Client: The target is the DUF38 domain-containing protein from Caenorhabditis bovis.
Target sequence: MCFRVIHIFECSTVFNQVNDHLDTVLGFTDILREVYSYEELRIPIEMLETAEEFLDSCLDETNRYIFFMKLLNAERLVYGVEKIYHDTYEIEEPVFI
Starting binder sequence: MSEKEASEELSDYVDKLIEAMEEGDDDKVKEAFDELLEAGSDLGLSRQAIYNIVLRRFIESSGLITDPEILDLLWDVPEDRIDLFFDVLEEELQ

Predicted starting complex, target first:
């Protein structure tokens, strides 16, 4: 767990926030799949699958550098998909607080 | 200079940093990180651009994304998420 910028419990909170963010964007994918084919959404779907793999591998990661690299790249991927969905497919972007 | 061109010029520095991180060697991480920041600054890159290069290289080395179209999309990421990690890293390394 990372403790320097975020309180000890906030490290697991940030991990949970990224997972919640991923779940939200997966919900947008479900909505879009009612109109668009998998092939049309291939790029964002693959990005989300990769983000999920990074987050899953965080569960047993004991190296704090690698933990944060995985966590940040997962969030980067999820945000990238949100931008695609907002810019190309007219989904409203979630507000980050 | 584009972040892609900068990524090629910094590749040895970035690989050294990632190897040090994988070893978990704080002293090697500090040395590699300081060298990378100096090299990136000499190229005129912001700290954020350097951080994006590190994160992209990590994804590339993972083998999880091989499609160059997807890799090209990762160059436009919000800075506030990236700063969280690298600010912690800088504080731990001093």
């Amino acid at each position: 767990m990372c403790f320097r910028v975020i309180h000890i419990f906030e490290c697991s909170t940030v991990f949970n926030q990224v997972n919640d963010h991923l779940d939200t964007v997966l919900g947008f994918t479900d909505i879009l799949r009612e109109v668009y084919s998998y092939e049309e959404l291939r790029i964002p779907i693959e990005m989300l699958e990769t983000a999920e793999e990074f987050l899953d591998s965080c569960l047993d990661e004991t190296n704090r550098y690698i933990f944060f690299m995985k966590l940040l790249n997962a969030e980067r991927l999820v945000y990238g998909v949100e931008k695609i969905y907002h810019d190309t497919y007219e989904i409203e972007e979630p507000v980050f607080i | 200079m584009s972040e892609k061109e900068a990524s090629e010029e910094l590749s040895d520095y970035v690989d050294k940093l990632i190897e040090a991180m994988e070893e978990g060697d704080d002293d090697k991480v500090k040395e590699a990180f300081d060298e990378l920041l100096e090299a990136g600054s000499d190229l005129g890159l912001s700290r954020q651009a350097i951080y994006n290069i590190v994160l992209r290289r990590f994804i590339e080395s993972s083998g999880l994304i091989t499609d160059p179209e997807i890799l090209d999309l990762l160059w436009d990421v919000p800075e506030d998420r990236i700063d969280l990690f690298f600010d912690v890293l800088e504080e731990e390394l001093q």
Structures and binding changes alike come from computer models scoring predicted interfaces, not from measurements. Round one is a single mutation on the binder's helix 5, D87→L. What does it do?

Consultant: Predicted binding is essentially unchanged, so the starting design remains the running best. Neither the old aspartate nor the new leucine has a lasting contact with the target, which probably explains the flat result. Elsewhere, the binder's D76 loses its salt bridge with target K83, at no visible cost to the prediction.

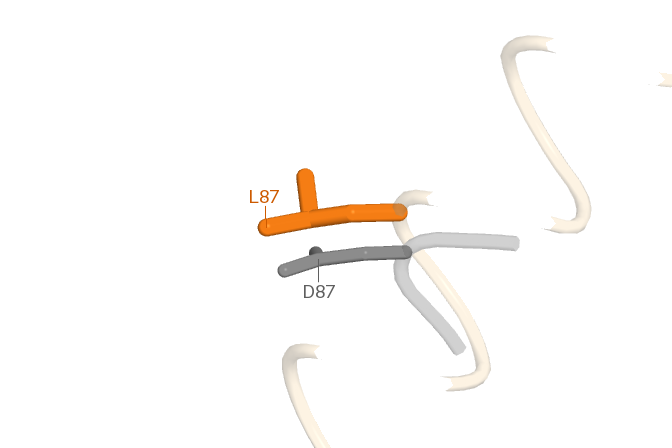
Close-up of D87→L, with the old side chain in gray and the new one in orange; no target residue is close enough to be drawn. Here and below, any dashes link polar atoms that lie close in one sampled model; the text goes by what most predictions agree on, which may be fewer bonds.

Client: Round two combines F58→L on helix 3 with L89→P and E92→K on helix 5. How does the trio fare?

Consultant: Predicted binding is weaker, and the running best stays as it was. F58 lies against target I66, M69 and K70, while L58 keeps only M69. L89 loses its contact with Y65, and K92 gives up the salt bridge E92 makes with R64. Lysine and arginine are both positive, so that swap probably suits the site poorly. The whole pose also shifts, so the loss can't be pinned on one mutation.

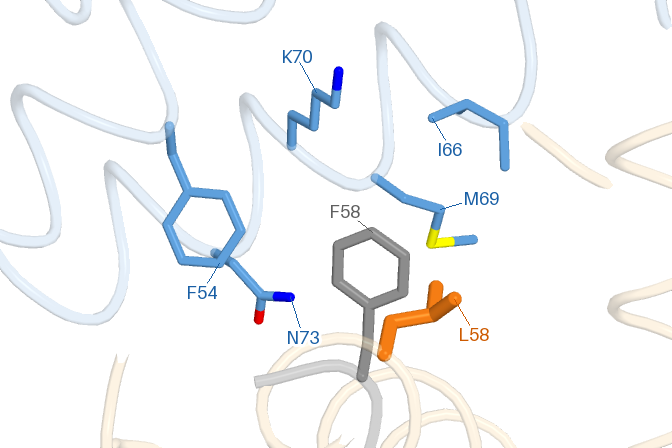
Close-up of F58→L, with target residues F54, I66, M69, K70 and N73.

Client: Round three is R81→N, on helix 5. Does the change matter?

Consultant: Hardly: the model sees no real change in binding, and R81 stays in the running best. The arginine lies along target E75 and forms a salt bridge with it; the shorter, uncharged asparagine does neither. This surface pairing seems to add little on its own here.

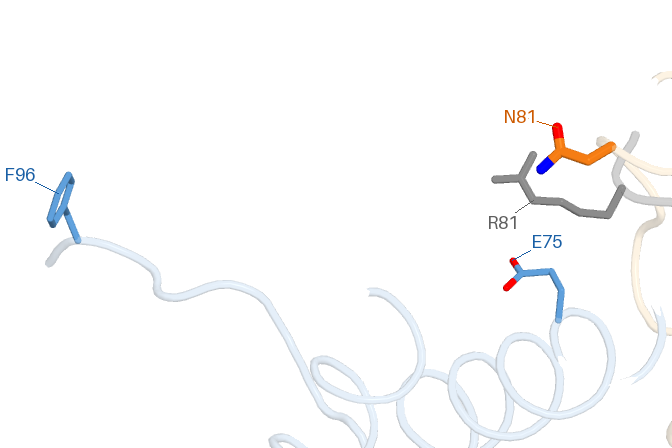
Close-up of R81→N, with target residues E75 and F96.

Client: Round four takes E22→Q on helix 1, S62→D on helix 3 and L89→A on helix 5 together. What is the outcome?

Consultant: Predicted binding holds level, and none of the three is carried forward. Residue 22 bonds to target N63 through its backbone, so that hydrogen bond survives the new side chain. D62 has only a faint contact with F54, where S62 sat closer. A89 trades Y65 for F68, while the binder's L93 moves onto Y65, which may make up for the smaller side chain.

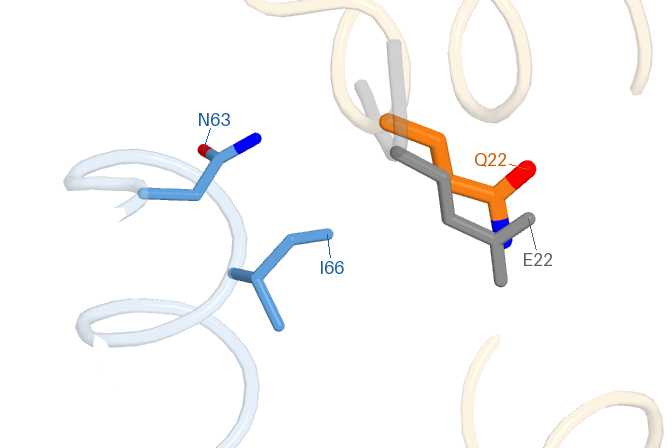
Close-up of E22→Q, with target residues N63 and I66.

Client: Round five is V29→R on helix 2 plus I82→Y and E92→Y on helix 5. Better or worse?

Consultant: Neither; predicted binding is about level, and the running best is kept. R29 still lies on target Y65 and adds a hydrogen bond to it. Y82 finds no lasting partner, but I82 had only a slight contact with L72. Y92 swaps the salt bridge with R64 for contacts with I6, Y65 and F68. Aromatic contact may stand in for the lost charge pair, though the three mutations can't be separated.

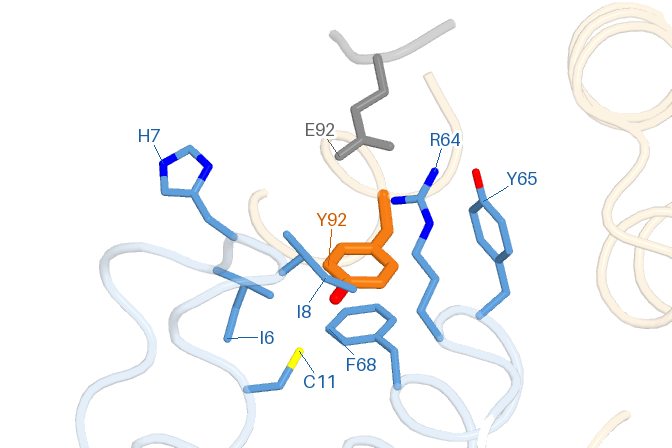
Close-up of E92→Y, the old binder laid onto the new pose, with target residues I6, H7, I8, C11, R64, Y65 and F68.

Client: Round six enlarges a side chain on helix 4: I70→F. Is there room for it?

Consultant: It appears so, but predicted binding doesn't move, and I70 stays in the running best. The isoleucine touches target I43 and M47. The phenylalanine keeps M47 and reaches E46, T50 and L77, while the binder's L73 takes over I43. One greasy side chain replaces another, which probably accounts for the even result.

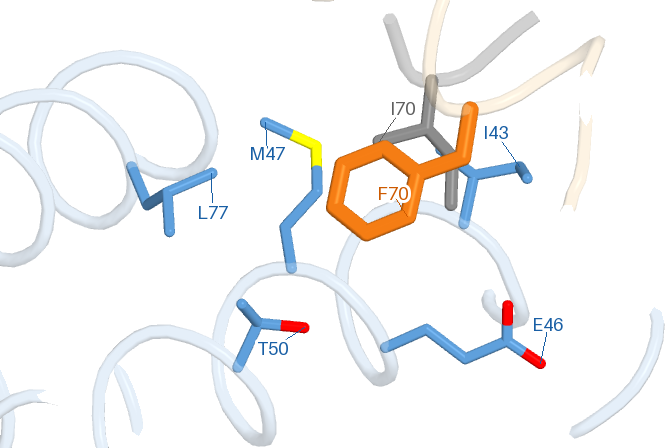
Close-up of I70→F, with target residues I43, E46, M47, T50 and L77.

Client: Round seven is L64→P, in the loop after helix 3. What happens?

Consultant: Predicted binding is again about the same, so L64 is retained. Leucine sits against target T50, E53 and F54; proline keeps only T50. Losing two neighbors without a penalty suggests that L64 isn't using this spot especially well.

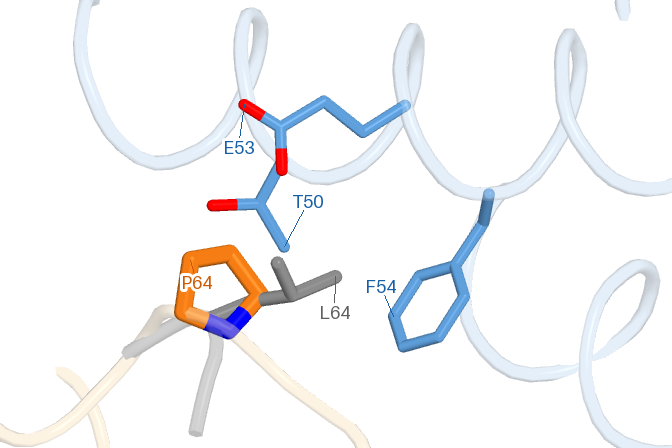
Close-up of L64→P, with target residues T50, E53 and F54.

Client: Round eight joins F58→L on helix 3 with L84→I and F85→L on helix 5. How does it come out?

Consultant: The combination is expected to hurt, and the running best doesn't change. L58 again holds M69 but not I66 or K70. L85 keeps L72 and gains V14, yet loses F68. Position 84 has no lasting target contact in either form. Trading two broad aromatic rings for smaller side chains is the likeliest cause, but the round doesn't say which ring matters more.

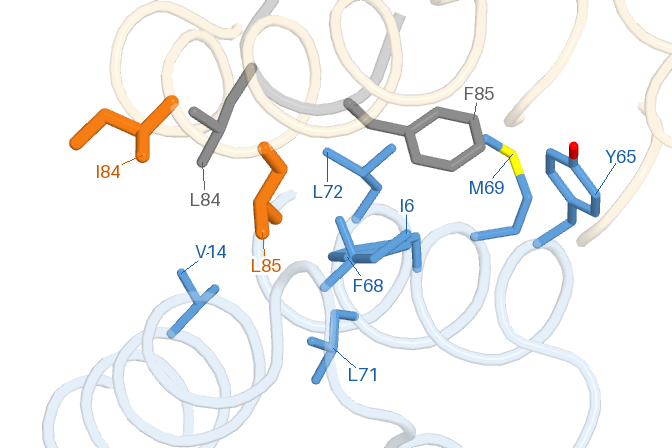
Close-up of F85→L and L84→I, with target residues I6, V14, Y65, F68, M69, L71 and L72.

Client: Round nine is a subtle one on helix 3, L55→I. Does the model notice?

Consultant: Not in its verdict: predicted binding is about equal, and L55 stays. The contacts do thin out. L55 touches target M69, L72 and N73 and has a backbone hydrogen bond to N73, whereas I55 retains only L72. The contacts alone don't explain why this costs nothing, though the side chain does remain similarly greasy.

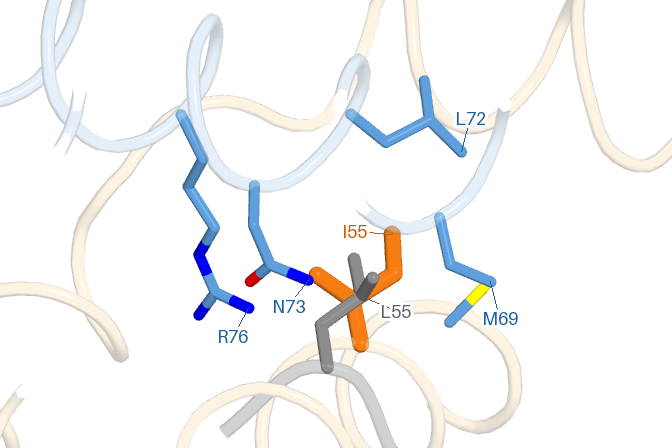
Close-up of L55→I, with target residues M69, L72, N73 and R76.

Client: Round ten puts a charge on helix 5: V88→E. What does the model make of it?

Consultant: Predicted binding is stronger, and V88→E is carried forward, giving a new running best. The valine rests against target V5; the glutamate instead forms a salt bridge with R4. Opposite charges attract, so that pairing probably helps. The gain comes even though the binder's D76 loses its salt bridge with K83.

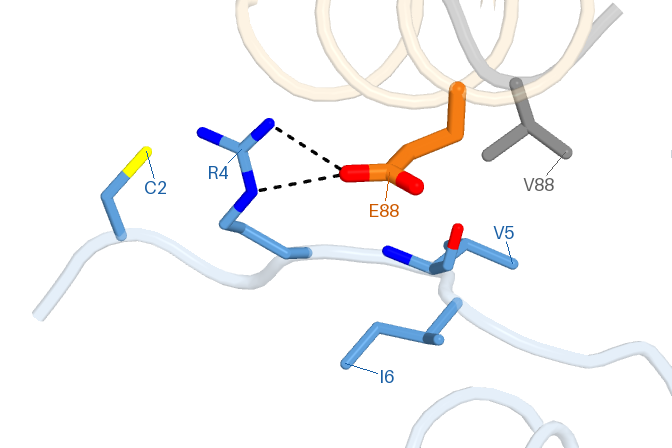
Close-up of V88→E, with target residues C2, R4, V5 and I6.

Client: Round eleven, on top of E88, tries F58→L on helix 3 with F86→L and E88→D on helix 5. What is the effect?

Consultant: Predicted binding is much weaker, and the running best keeps F58, F86 and E88. L58 loses I66 and K70 once more. L86 gives up a light touch on M69. D88 keeps the negative charge but has only a faint contact with R4, perhaps because its side chain is shorter. The damage belongs to the trio as a whole.

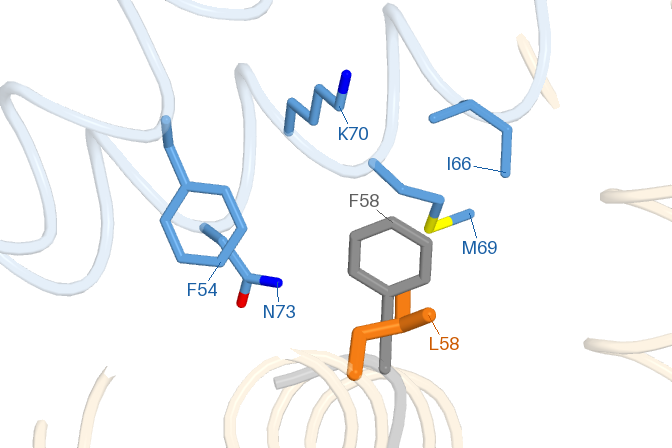
Close-up of F58→L, with target residues F54, I66, M69, K70 and N73.

Client: Round twelve combines R56→T on helix 3, L64→K in the following loop and E79→Q at the start of helix 5. Where does that lead?

Consultant: To much stronger predicted binding; all three join V88→E in the new running best. T56 forms a hydrogen bond to target R76, which R56 only grazed. K64 keeps T50 and adds a salt bridge with E53, while Q79, like E79, has no lasting contact. The polar changes seem to match the target's charges better, but no single mutation can claim the gain. The binder's L73 also picks up G80 and K83.

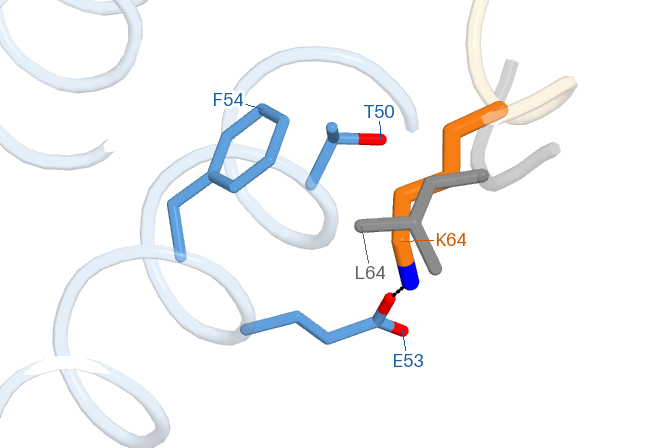
Close-up of L64→K, with target residues T50, E53 and F54.

Client: Round thirteen returns to position 87 on helix 5 with D87→E. Any effect?

Consultant: None to speak of in the prediction, so D87 stays. Both side chains are negative, and neither has a steady contact with the target. That probably leaves the interface little reason to respond.

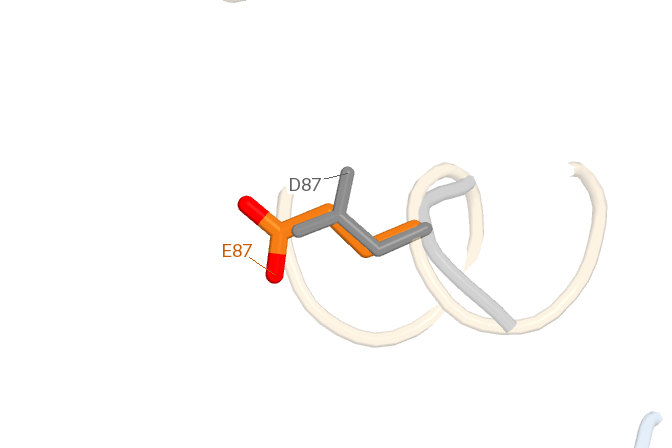
Close-up of D87→E; no target residue is close enough to be drawn.

Client: Round fourteen is S11→A on helix 1 with I82→V and F85→L on helix 5. What is the verdict?

Consultant: This set is expected to hurt, and the running best stands. Position 11 has no lasting target contact before or after. V82 shifts from R76 to L72. L85 still touches F68 and L72, but it is smaller than phenylalanine and may fill the space less well. The binder's L73 also loses G80, K83 and I84, so the blame can't be assigned to one residue.

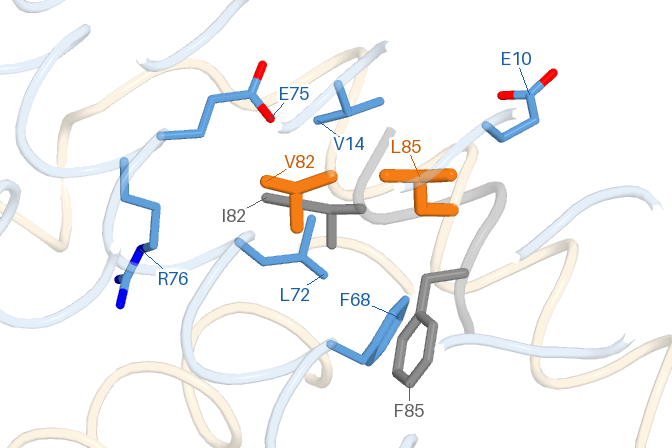
Close-up of F85→L and I82→V, with target residues E10, V14, F68, L72, E75 and R76.

Client: Round fifteen lengthens an acid on helix 2: D34→E. Does it register?

Consultant: Barely, if at all: predicted binding is about the same, and D34 remains. Neither acid has a steady target partner, so the likely reading is that this position lies outside the working interface.

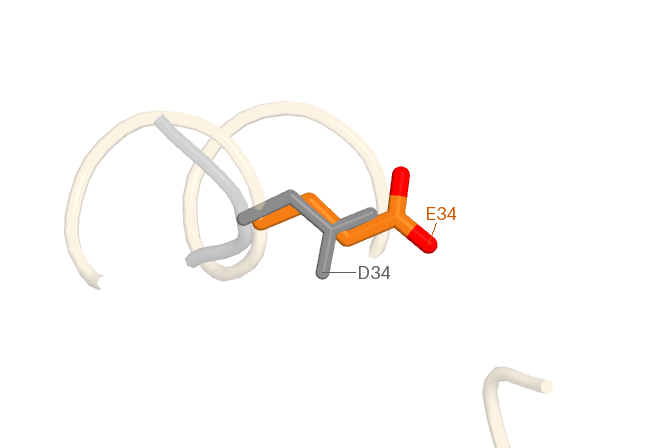
Close-up of D34→E; no target residue is close enough to be drawn.

Client: Round sixteen pairs I65→L, in the loop after helix 3, with E88→A and L89→K on helix 5. How does it do?

Consultant: Predicted binding is weaker, and none of the three is kept. L65 has only a loose hold on target T50 and L77, which I65 contacts well. A88 almost loses R4, and K89 leaves Y65 for R4. Setting a lysine beside an arginine is probably unfavorable, since both are positive. The pose shifts too, and the binder's K64 loses T50 and E53, so the causes are tangled.

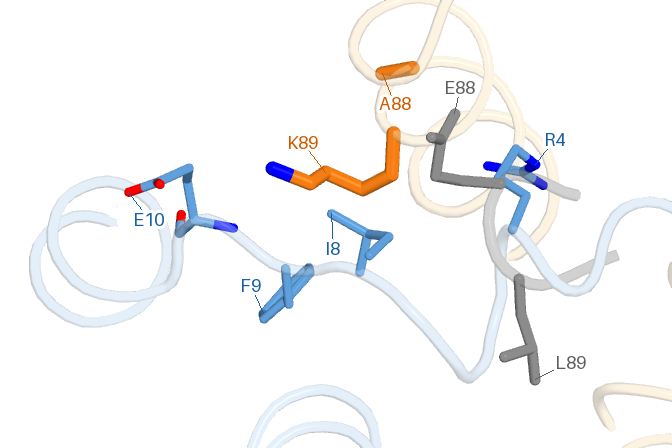
Close-up of L89→K and E88→A, the old binder laid onto the new pose, with target residues R4, I8, F9 and E10.

Client: Round seventeen is E88→M alone, on helix 5. Does losing the charge matter?

Consultant: Apparently not much: predicted binding is about the same, and E88 is retained. The glutamate sits against target R4 and V5, while the methionine contacts I6 instead. A long greasy side chain may find its own partner here, so charge looks like one workable answer, not the only one.

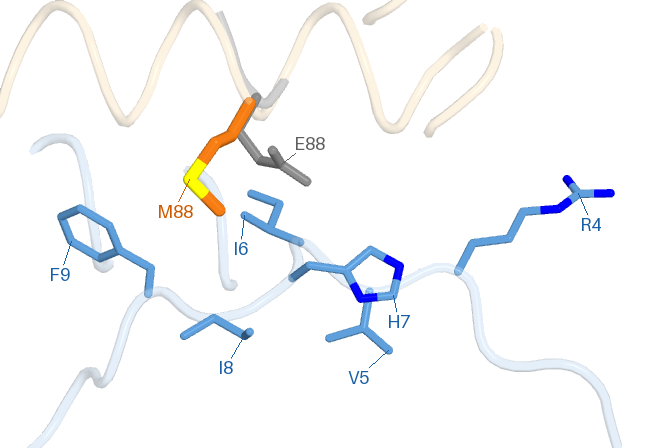
Close-up of E88→M, with target residues R4, V5, I6, H7, I8 and F9.

Client: Round eighteen brings D26→Y on helix 2 together with L55→N and I59→S on helix 3. What follows?

Consultant: Predicted binding is much weaker, and the running best is untouched. Y26 gives up D26's salt bridge with R64 and its hydrogen bond to Y65. N55 and S59 each hydrogen-bond to N73, but L55's contacts with M69, L72 and R76 go, as does I59's with F54. Polar side chains probably can't replace that greasy contact, though D26→Y may share the blame.

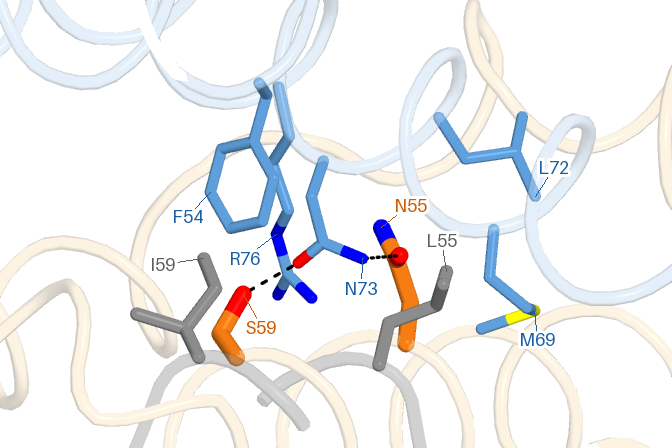
Close-up of L55→N and I59→S, with target residues F54, M69, L72, N73 and R76.

Client: Round nineteen is V77→D, in the loop before helix 5, plus F85→W and E92→D on helix 5. What does the model say?

Consultant: Predicted binding is weaker, so the running best keeps V77, F85 and E92. D77 gains a salt bridge with K83 but loses R76 and Y79. W85 touches more of the target, adding V14 and L71 to F68 and L72, and D92 still pairs with R64. The larger ring may fit less comfortably, as the pose shifts, but the contacts don't settle the cause.

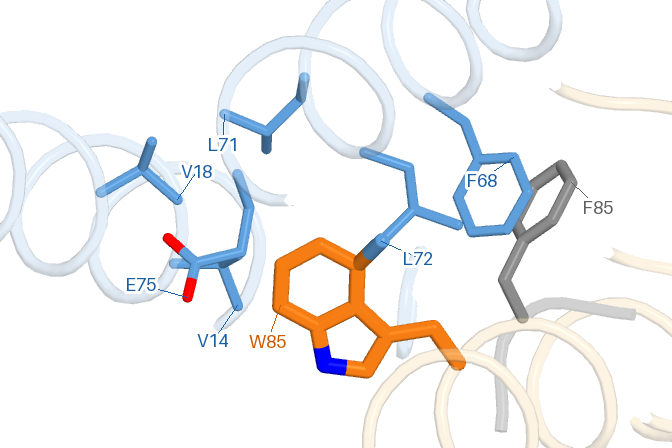
Close-up of F85→W, with target residues V14, V18, F68, L71, L72 and E75.

Client: Which design stands as the overall best, and what sets it apart from the start?

Consultant: It is the round-twelve design, carrying V88→E, R56→T, L64→K and E79→Q. Its predicted binding is much stronger than the starting design's.
Final binder sequence: MSEKEASEELSDYVDKLIEAMEEGDDDKVKEAFDELLEAGSDLGLSRQAIYNIVLTRFIESSGKITDPEILDLLWDVPQDRIDLFFDELEEELQ

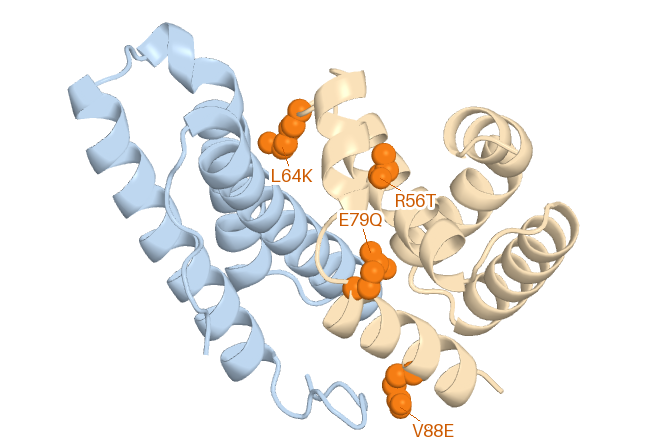
The whole final complex, with the target in pale blue, the binder in pale orange and the side chains that differ from the start as orange spheres.

Client: So what does this target want from a binder?

Consultant: The predictions favor a greasy core with charges matched around it. On the binder, F58 and F85 cover target I66, M69, K70, F68 and L72. Leucine at either position appears only in weaker combinations, as does tryptophan at 85, so phenylalanine is the safer choice, though neither position was tested alone. L55 and I59 should stay greasy: L55→I is tolerated, while the polar pair came with a large predicted loss, alongside D26→Y.

Around that core, the predictions favor an acid at 88 near R4, with methionine a workable substitute. They also favor lysine at 64 facing E53 and threonine at 56 by R76, though those two arrived together with E79→Q. D26 is worth keeping for R64 and Y65. At 92, an acid can pair with R64, but tyrosine is tolerated in a mixed round, so charge isn't strictly required.

What to avoid is shrinking the aromatic residues, putting polar groups into the greasy core, or placing positive charge beside R4 or R64. Positions 34 and 87 offer little leverage, and a salt bridge isn't valuable by default: the one from R81 to E75 could go without a predicted penalty.